# Stepwise mutation of a nanobody against a bacterial SCP2 domain

The target was an SCP2 sterol-binding domain-containing protein from a Clostridia bacterium, possibly one domain of a longer chain. Its site combined a methionine-rich helical surface with a loop and a strand that offered backbone polar groups, a lysine and a threonine.

Target sequence: MSFPFKNDRDQAKDFLYGYILTALADPEASAGWRQLNGEIGIKVTDLDIGFTLQCSPDKVEASHGYPEKPETGLLLSSDTFHKLFTGKGNPMIEFAMGRIKTAGDMGAVLKIVGFLPQNVKVYQQYLSDKGLA

Starting nanobody (VHH) sequence: QVQLVESGGALVQPGGSLRLSCAASGFTSNRKGPRWYRQAPGKEREWVAGMLVYARFTSYEDSVKGRFTISRDDARNTVYLQMNSLKPEDTAVYYCNVESSGDYWGQGTQVTVSS

Modelled complex:
Amino acid sequence: MSFPFKNDRDQAKDFLYGYILTALADPEASAGWRQLNGEIGIKVTDLDIGFTLQCSPDKVEASHGYPEKPETGLLLSSDTFHKLFTGKGNPMIEFAMGRIKTAGDMGAVLKIVGFLPQNVKVYQQYLSDKGLA
Amino acid sequence: QVQLVESGGALVQPGGSLRLSCAASGFTSNRKGPRWYRQAPGKEREWVAGMLVYARFTSYEDSVKGRFTISRDDARNTVYLQMNSLKPEDTAVYYCNVESSGDYWGQGTQVTVSS
């Protein structure tokens, strides 16, 4: 399954950031992220797009850019992101395959892998609202 | 210096078994999920098996499920791939892969399944 904006980095960045903000506003989708105290970097490797999440129980704040030395980093292609967030992939299997690369805290990474399916419904709806599903 | 050395590849008859080993040196603790890949002549390299040690989770490519088993021996710093009920389509060079502070590969070991 292919990510729909592989040929337009700026459109891909706007689309993904919009999704992140939508998910963080949703109580179910953001629940796992709020349990992570600290900084999470997310890098979409084939498009060289990055995001930073500052996670706390009260809120999760998102910004553009992958941190230079993240406390926890997740690195994956746009296609792997799309596969996982459309519910077409198993995060544990994708991690075992090495399609999700990591930096820093493995404890946080394993928690993210465990709750990532909670983010699928919002992504599917986001695609539908944008006329892409 | 991190090194991975695969061994155990051989010529075997269909239905036979082999155990591949991947000896790791220069690693410390905190290695992320060992994996096995293979590459047949004229084909792209494909994932065969992977392990998430912290979650005690293993996963396999569909065509090898039930026949292959990935494992590791922490005392010997070695990863294994037990291959049973081998078929001609399993013929390939097998590579181990370990993620640590970087992504590390061995040079491969040849498995040939032929009558």
């Amino acid at each position: 399954m292919s990510f729909p904006f592989k040929n337009d980095r700026d459109q891909a960045k706007d689309f993904l950031y919009g999704y992140i903000l939508t998910a963080l506003a949703d109580p179910e989708a953001s629940a796992g992220w709020r349990q992570l105290n600290g900084e999470i970097g997310i890098k979409v490797t084939d498009l060289d797009i990055g995001f930073t999440l500052q996670c706390s129980p009260d809120k999760v704040e998102a910004s553009h850019g992958y941190p230079e030395k993240p406390e926890t980093g997740l690195l994956l292609s746009s296609d792997t992101f799309h596969k996982l967030f459309t519910g077409k992939g198993n995060p544990m299997i994708e991690f075992a395959m090495g399609r999700i690369k990591t930096a820093g805290d493995m404890g946080a990474v394993l928690k993210i892998v465990g709750f990532l399916p909670q983010n699928v419904k919002v992504y599917q709806q986001y695609l539908s609202d944008k006329g892409l599903a | 210096q991190v090194q991975l050395v695969e061994s155990g590849g051989a010529l075997v008859q269909p239905g036979g078994s082999l155990r591949l080993s991947c000896a790791a040196s220069g690693f410390t603790s905190n290695r992320k999920g060992p994996r096995w890949y293979r590459q047949a002549p004229g084909k792209e390299r494909e994932w065969v098996a992977g392990m998430l040690v912290y979650a005690r989770f293993t996963s396999y490519e569909d065509s090898v499920k039930g026949r292959f088993t990935i494992s590791r021996d922490d005392a010997r710093n070695t990863v294994y791939l037990q291959m049973n009920s081998l078929k001609p389509e399993d013929t390939a060079v097998y590579y181990c892969n370990v993620e640590s502070s970087g992504d590390y590969w061995g040079q491969g070991t040849q498995v040939t399944v032929s009558s």

Residues were numbered sequentially along each chain, not by an antibody scheme. Every structure and binding outcome described here was computed rather than measured.

In the starting model, the binder's CDR2 loop covered the nonpolar patch around target Met92 and Ala96, while framework residues Tyr37 and Trp47 met target Met97. CDR1 and CDR3 supplied polar contacts, including those to target Lys101 and Thr102. Each round mutated the best design so far, termed the parent, and was compared with it.

## Round 1

The binder received p.Asn30Asp in CDR1 and p.Phe57Tyr in CDR2. Asn30 had no stable target contact, whereas Phe57 lay against target Met92, Ile93 and Ala96.

Predicted affinity fell, and no reliable binding pose emerged. A hydroxyl may have suited the nonpolar patch poorly, although the new charge at position 30 could also have contributed.

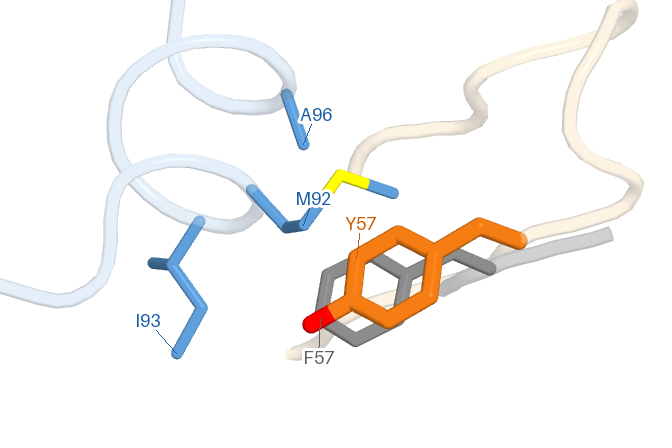
Binder p.Phe57Tyr beside target Met92, Ile93 and Ala96, with the old side chain gray, the new one orange and target residues blue. Each close-up shows one of several predicted models, with close polar atoms joined by dashes; a bond that most other predictions lack is treated as absent in the text.

## Round 2

Two CDR2 mutations were combined, p.Ala55Pro and p.Phe57Trp. Ala55 had only grazed target Met92, next to the patch covered by binder Phe57.

The result was a large fall in predicted affinity, with the binder's placement uncertain. Proline restricts the backbone and tryptophan needs more room than phenylalanine, so either could have disturbed the loop's fit.

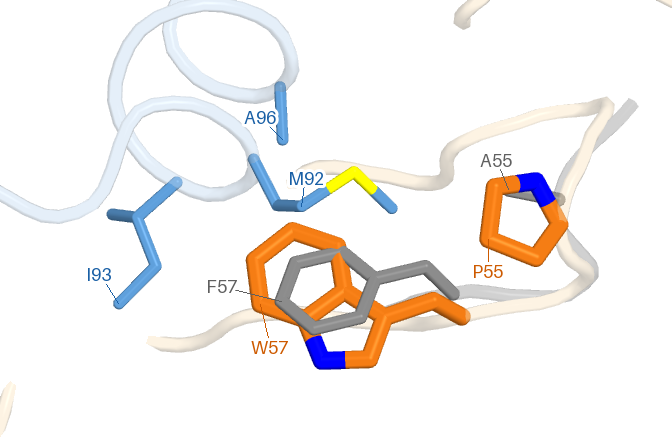
Binder p.Phe57Trp and p.Ala55Pro, overlaid on the parent's pose, with target Met92, Ile93 and Ala96.

## Round 3

This round introduced p.Gly50Ile and p.Leu52Val in CDR2. Gly50 had made marginal contact with target Ala96, and Leu52 had rested on target Met92, Phe95 and Ala96.

Predicted affinity fell sharply, and the complex could not be modelled with confidence. Isoleucine may have crowded the space beside target Ala96, while the shorter valine may have failed to reach the helix.

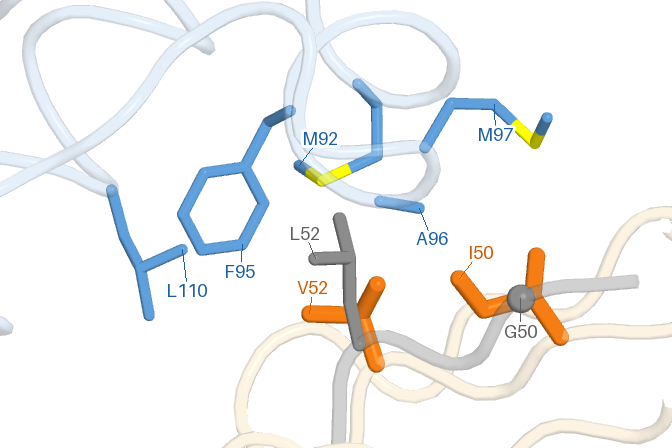
Binder p.Leu52Val and p.Gly50Ile with target Met92, Phe95, Ala96, Met97 and Leu110.

## Round 4

Here p.Leu52Val was paired with p.Phe57Ser. Between them, the original binder residues had covered target Met92, Ile93, Phe95 and Ala96.

A steep fall in predicted affinity followed, leaving no dependable pose. Both mutations removed nonpolar surface, which probably left the target helix poorly covered.

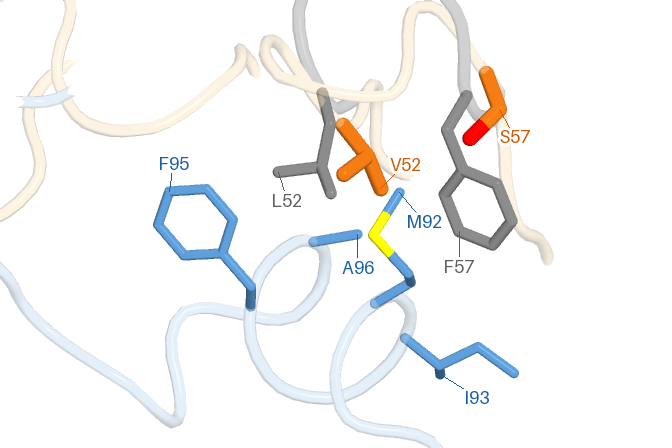
Binder p.Leu52Val and p.Phe57Ser, overlaid on the parent's pose, with target Met92, Ile93, Phe95 and Ala96.

## Round 5

CDR2 received p.Leu52Glu and p.Ala55Gly. Leu52 had sat against target Met92, Phe95 and Ala96, with binder Ala55 at the edge of that methionine.

Predicted affinity fell far below the parent's, and the binding mode was unresolved. Burying a carboxylate against nonpolar residues is costly and was a plausible cause, though glycine may also have loosened the loop.

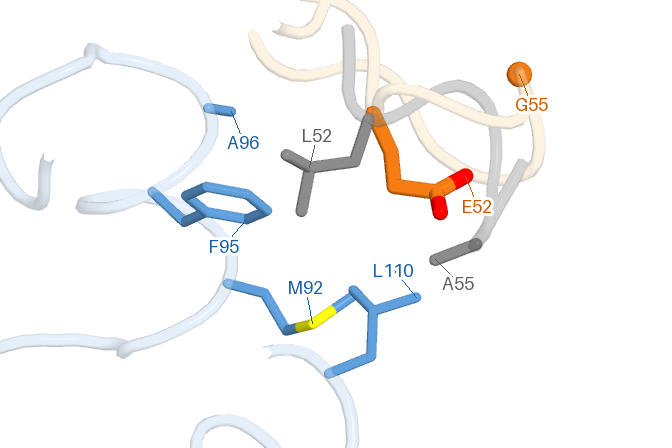
Binder p.Leu52Glu and p.Ala55Gly, overlaid on the parent's pose, with target Met92, Phe95, Ala96 and Leu110.

## Round 6

The mutations were p.Lys32His in CDR1 and p.Leu52Ile in CDR2. Lys32 had hydrogen-bonded to the backbone and side chain of target Thr102 and leaned on target Met106. Leu52 had contacted target Met92, Phe95 and Ala96.

Predicted affinity rose, and this variant became the parent. Ile52 retained the leucine's partners, while His32 kept target Met106 but lacked the hydrogen bonds. The contacts alone did not explain the gain; isoleucine's shape may have fitted better, or removing the lysine's charge may have helped.

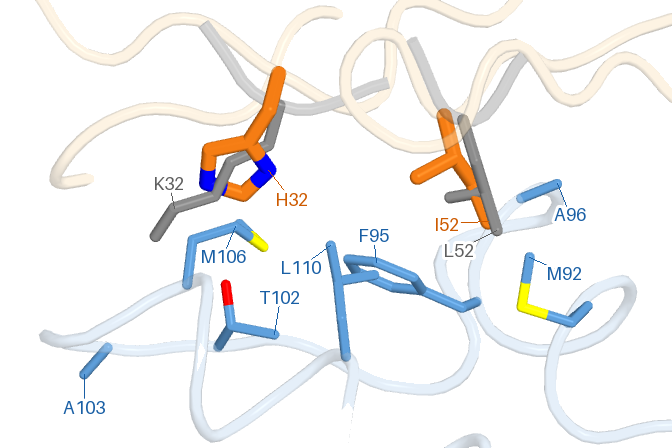
Binder p.Leu52Ile and p.Lys32His with target Met92, Phe95, Ala96, Thr102, Ala103, Met106 and Leu110.

## Round 7

CDR1 received p.Asn30Pro and p.Gly33Ala. Neither original residue had made a persistent contact with the target.

The pair brought a rise in predicted affinity and was carried forward. Pro30 still had no stable contact, Ala33 brushed target Phe95, and binder His32 gained a hydrogen bond to target Thr102. Both mutations reduced backbone freedom, so they may have steadied the loop in a useful conformation.

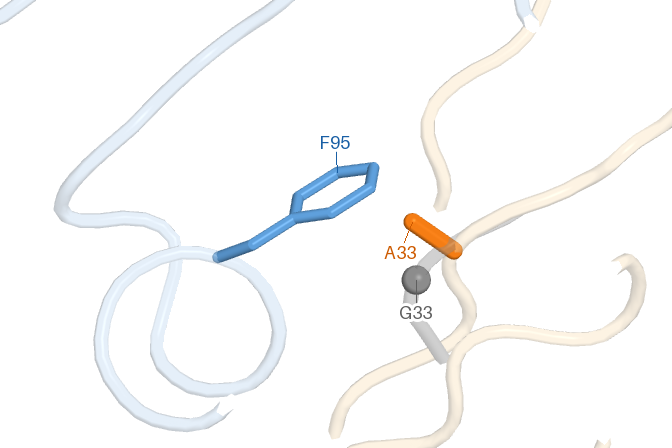
Binder p.Gly33Ala beside target Phe95.

## Round 8

In CDR3, p.Glu99Met was combined with p.Asp103Thr. Both acidic residues had lain against target Lys101, with Asp103 forming a salt bridge to it. Glu99 had also hydrogen-bonded to the backbone and side chain of target Thr102.

Predicted affinity fell steeply, with no trustworthy pose. Losing both carboxylates probably removed the charge pairing and hydrogen bonds that located CDR3 on the target strand, but their separate contributions were not resolved.

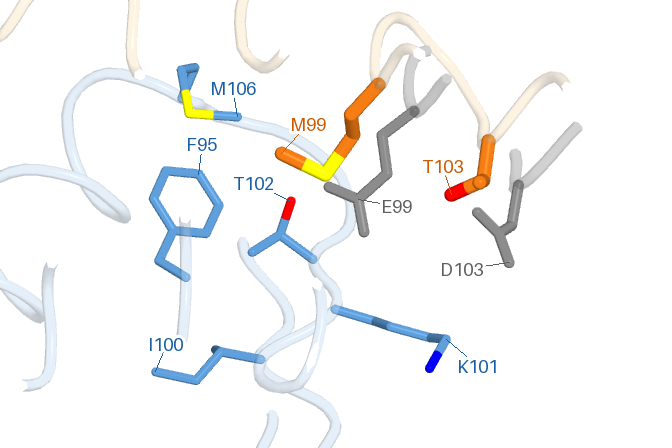
Binder p.Glu99Met and p.Asp103Thr with target Phe95, Ile100, Lys101, Thr102 and Met106.

## Round 9

This variant carried p.His32Thr and p.Phe57Trp. His32 had hydrogen-bonded to target Thr102 and touched target Met106, while Phe57 had covered target Met92, Ile93 and Ala96.

Relative to the parent, predicted affinity fell. Trp57 reached the same partners as phenylalanine, and Thr32 kept target Met106 without the hydrogen bond. The lost bond or a poorer fit of the larger ring could have been responsible.

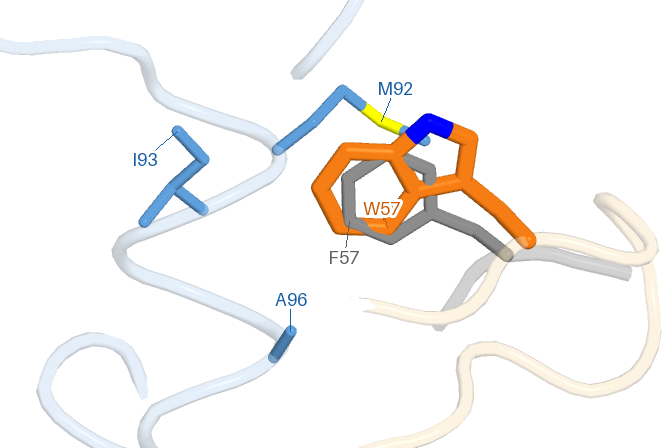
Binder p.Phe57Trp with target Met92, Ile93 and Ala96.

## Round 10

The binder received p.Arg35Gln in CDR1 and p.Asp103Ile in CDR3. Arg35 had hydrogen-bonded to the backbone of target Phe95 and Ala96 and rested on Gly98. It also lay near the like-charged target Lys101, the salt-bridge partner of binder Asp103.

There was a large fall in predicted affinity, and the binder could not be placed reliably. Any relief of charge repulsion was probably outweighed by losing the salt bridge and arginine's long reach to the target backbone.

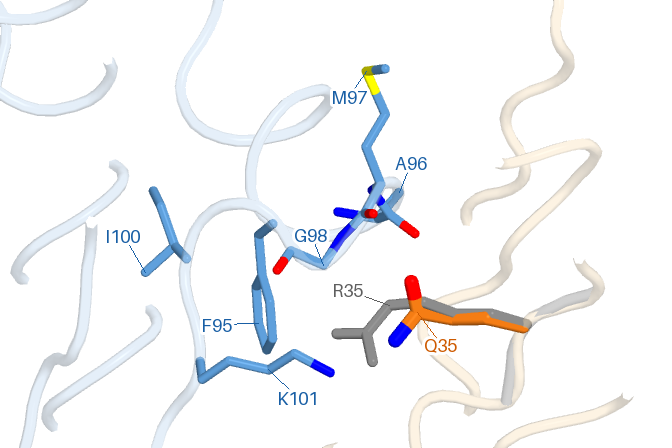
Binder p.Arg35Gln, overlaid on the parent's pose, with target Phe95 to Gly98, Ile100 and Lys101.

## Round 11

Here p.Gly50Glu accompanied the reversion p.Ile52Leu. Gly50 had just reached target Ala96, and Ile52 had pressed against target Met92, Phe95 and Ala96.

Predicted affinity fell greatly, and the pose became uncertain. Because leucine had been accommodated in the starting design, the bulk and charge of Glu50 were the likelier cause.

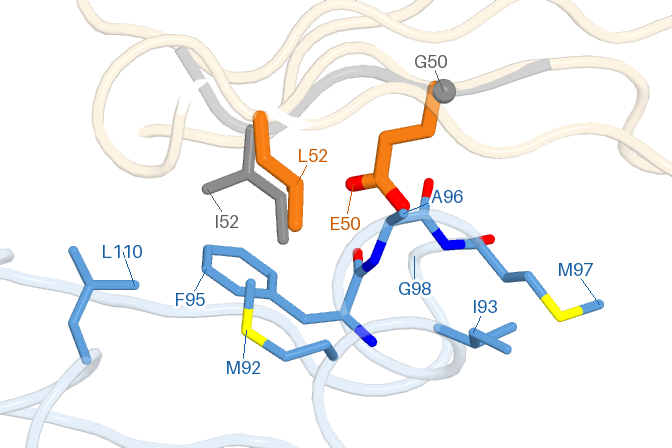
Binder p.Ile52Leu and p.Gly50Glu, overlaid on the parent's pose, with target residues including Met92, Phe95 and Ala96.

## Round 12

The same positions were changed by p.Gly50Asp and p.Ile52Arg. Both original residues had faced target Ala96, with Ile52 also meeting target Met92 and Phe95.

Predicted affinity fell by a wide margin, without a credible model of the complex. Charged side chains would have had to shed water against a nonpolar surface, which probably offered little in return.

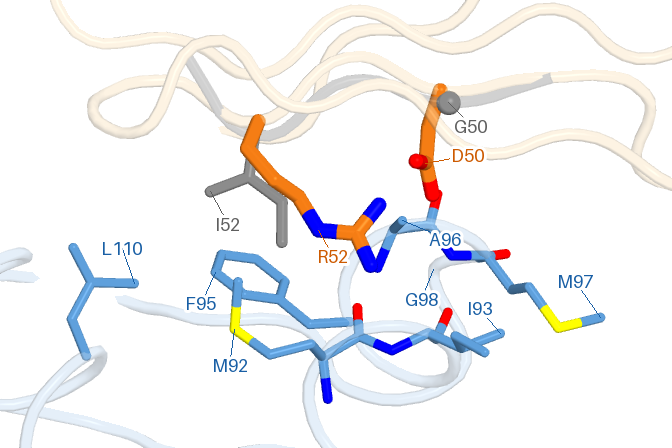
Binder p.Ile52Arg and p.Gly50Asp, overlaid on the parent's pose, with target residues including Met92, Phe95 and Ala96.

## Round 13

This round joined p.Arg35Gln to p.Ser59Asn in CDR2. Arg35 had bonded to the backbone of target Phe95 and Ala96, whereas Ser59 had only skimmed target Ile93 and Ala96.

A sharp fall in predicted affinity left the new contacts undefined. Binder Asp103 was retained this time, which strengthened the case that Arg35 itself mattered, although Asn59 could not be excluded as a cause.

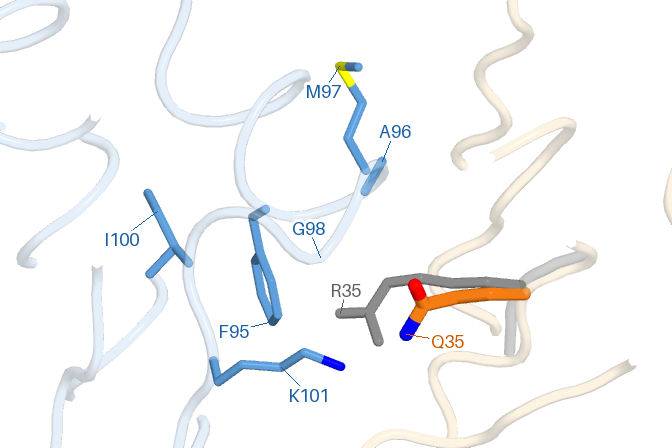
Binder p.Arg35Gln, overlaid on the parent's pose, with target Phe95 to Gly98, Ile100 and Lys101.

## Round 14

CDR2 received p.Gly50Ser and p.Tyr54Asp. Gly50 had lightly touched target Ala96, and Tyr54 had lain across target Met106 and Leu110.

Predicted affinity was essentially unchanged, and the parent was kept. Ser50 sat against target Ala96 and hydrogen-bonded to its backbone, while Asp54 retained only target Leu110. Elsewhere, binder Glu99 gained a salt bridge to target Lys101, His32 lost its bond to target Thr102, and Ile52 lost contact with target Met92. These gains and losses may have cancelled, with serine apparently small enough for position 50.

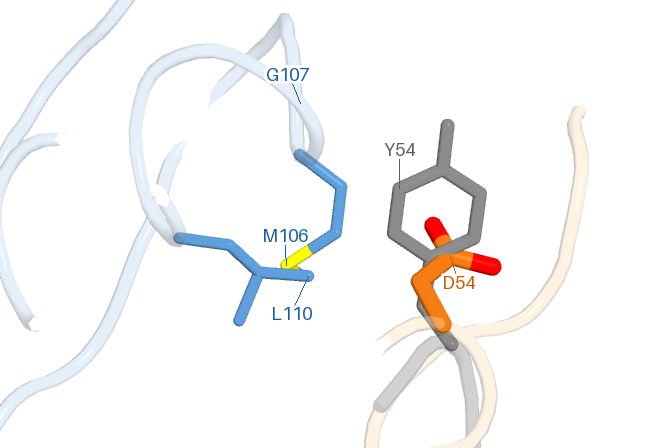
Binder p.Tyr54Asp with target Met106, Gly107 and Leu110.

## Round 15

The mutations were p.Arg35Tyr and p.Phe57Ile. Arg35 had engaged the target backbone at Phe95 and Ala96, and Phe57 had rested on target Met92, Ile93 and Ala96.

Predicted affinity fell heavily, and no convincing pose was obtained. Tyrosine probably could not reproduce arginine's hydrogen bonding, and isoleucine may have covered the helix less well than a flat ring.

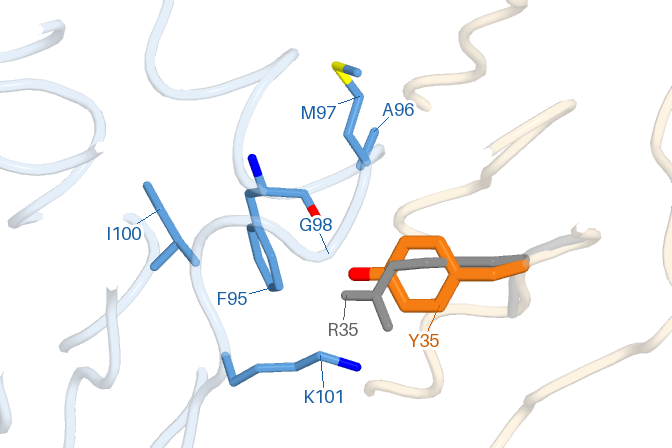
Binder p.Arg35Tyr, overlaid on the parent's pose, with target Phe95 to Gly98, Ile100 and Lys101.

## Round 16

This variant combined p.Ala33Ile in CDR1 with p.Tyr54Leu in CDR2. Ala33 had grazed target Phe95, while Tyr54 had contacted target Met106 and Leu110.

Predicted affinity rose greatly, and both mutations were kept. Ile33 nestled against target Phe95 and Met106, and Leu54 also met that methionine, while binder His32 lost its contacts with target Thr102 and Met106. Closer aliphatic packing around the methionine probably outweighed those losses, although neither mutation was tested alone.

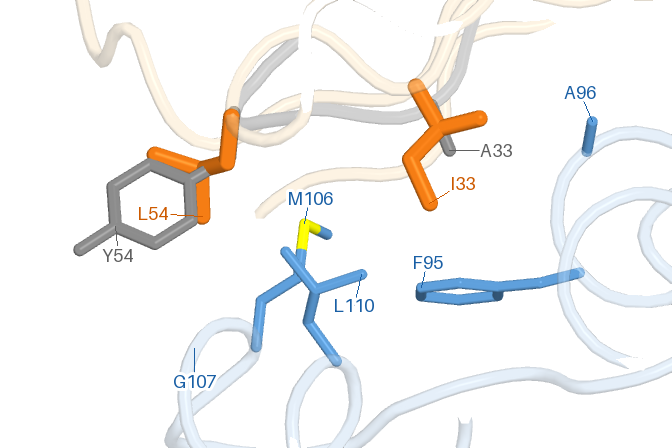
Binder p.Tyr54Leu and p.Ala33Ile with target Phe95, Ala96, Met106, Gly107 and Leu110.

## Final design and interface preferences

The round 16 variant was the best overall, with a confidently modelled interface and predicted affinity far above the starting design's. Its net mutations were p.Asn30Pro, p.Lys32His, p.Gly33Ile, p.Leu52Ile and p.Tyr54Leu. In this model, binder Arg31 also formed a salt bridge with target Asp105, and binder Ala55 lay against target Leu110.

Final sequence: QVQLVESGGALVQPGGSLRLSCAASGFTSPRHIPRWYRQAPGKEREWVAGMIVLARFTSYEDSVKGRFTISRDDARNTVYLQMNSLKPEDTAVYYCNVESSGDYWGQGTQVTVSS

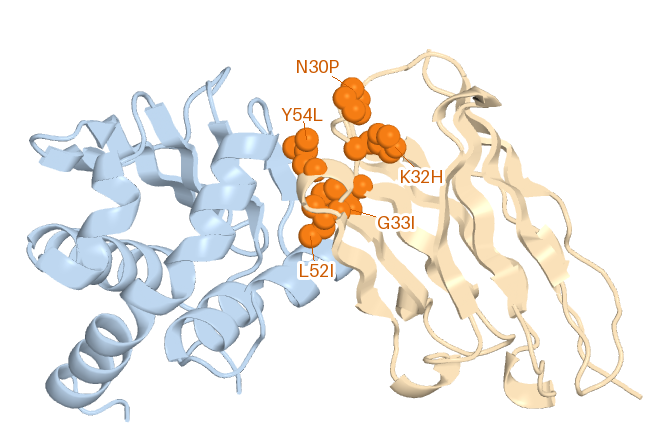
The whole final complex, with the target pale blue, the binder pale orange and side chains differing from the start as orange spheres.

The predictions favored a closely fitted nonpolar face on the binder: Ile52 and Phe57 over the target helix from Met92 to Ala96, and aliphatic Ile33 and Leu54 around target Met106. Framework Tyr37 and Trp47 extended the interface at target Met97 but were never varied.

They also favored retaining the binder's polar anchors. Arg35 donated hydrogen bonds to the target backbone despite a nearby like charge, and acidic Glu99 and Asp103 engaged the target strand at Lys101 and Thr102. Hydrogen bonds from binder position 32 appeared dispensable.

Because mutations came in pairs, single-position preferences remained inferences. Within that limit, the predictions favored glycine or serine at binder position 50, and the avoidance of bulky or charged residues there, shorter or charged residues at 52, replacements for Arg35 or Phe57, and removal of the CDR3 carboxylates.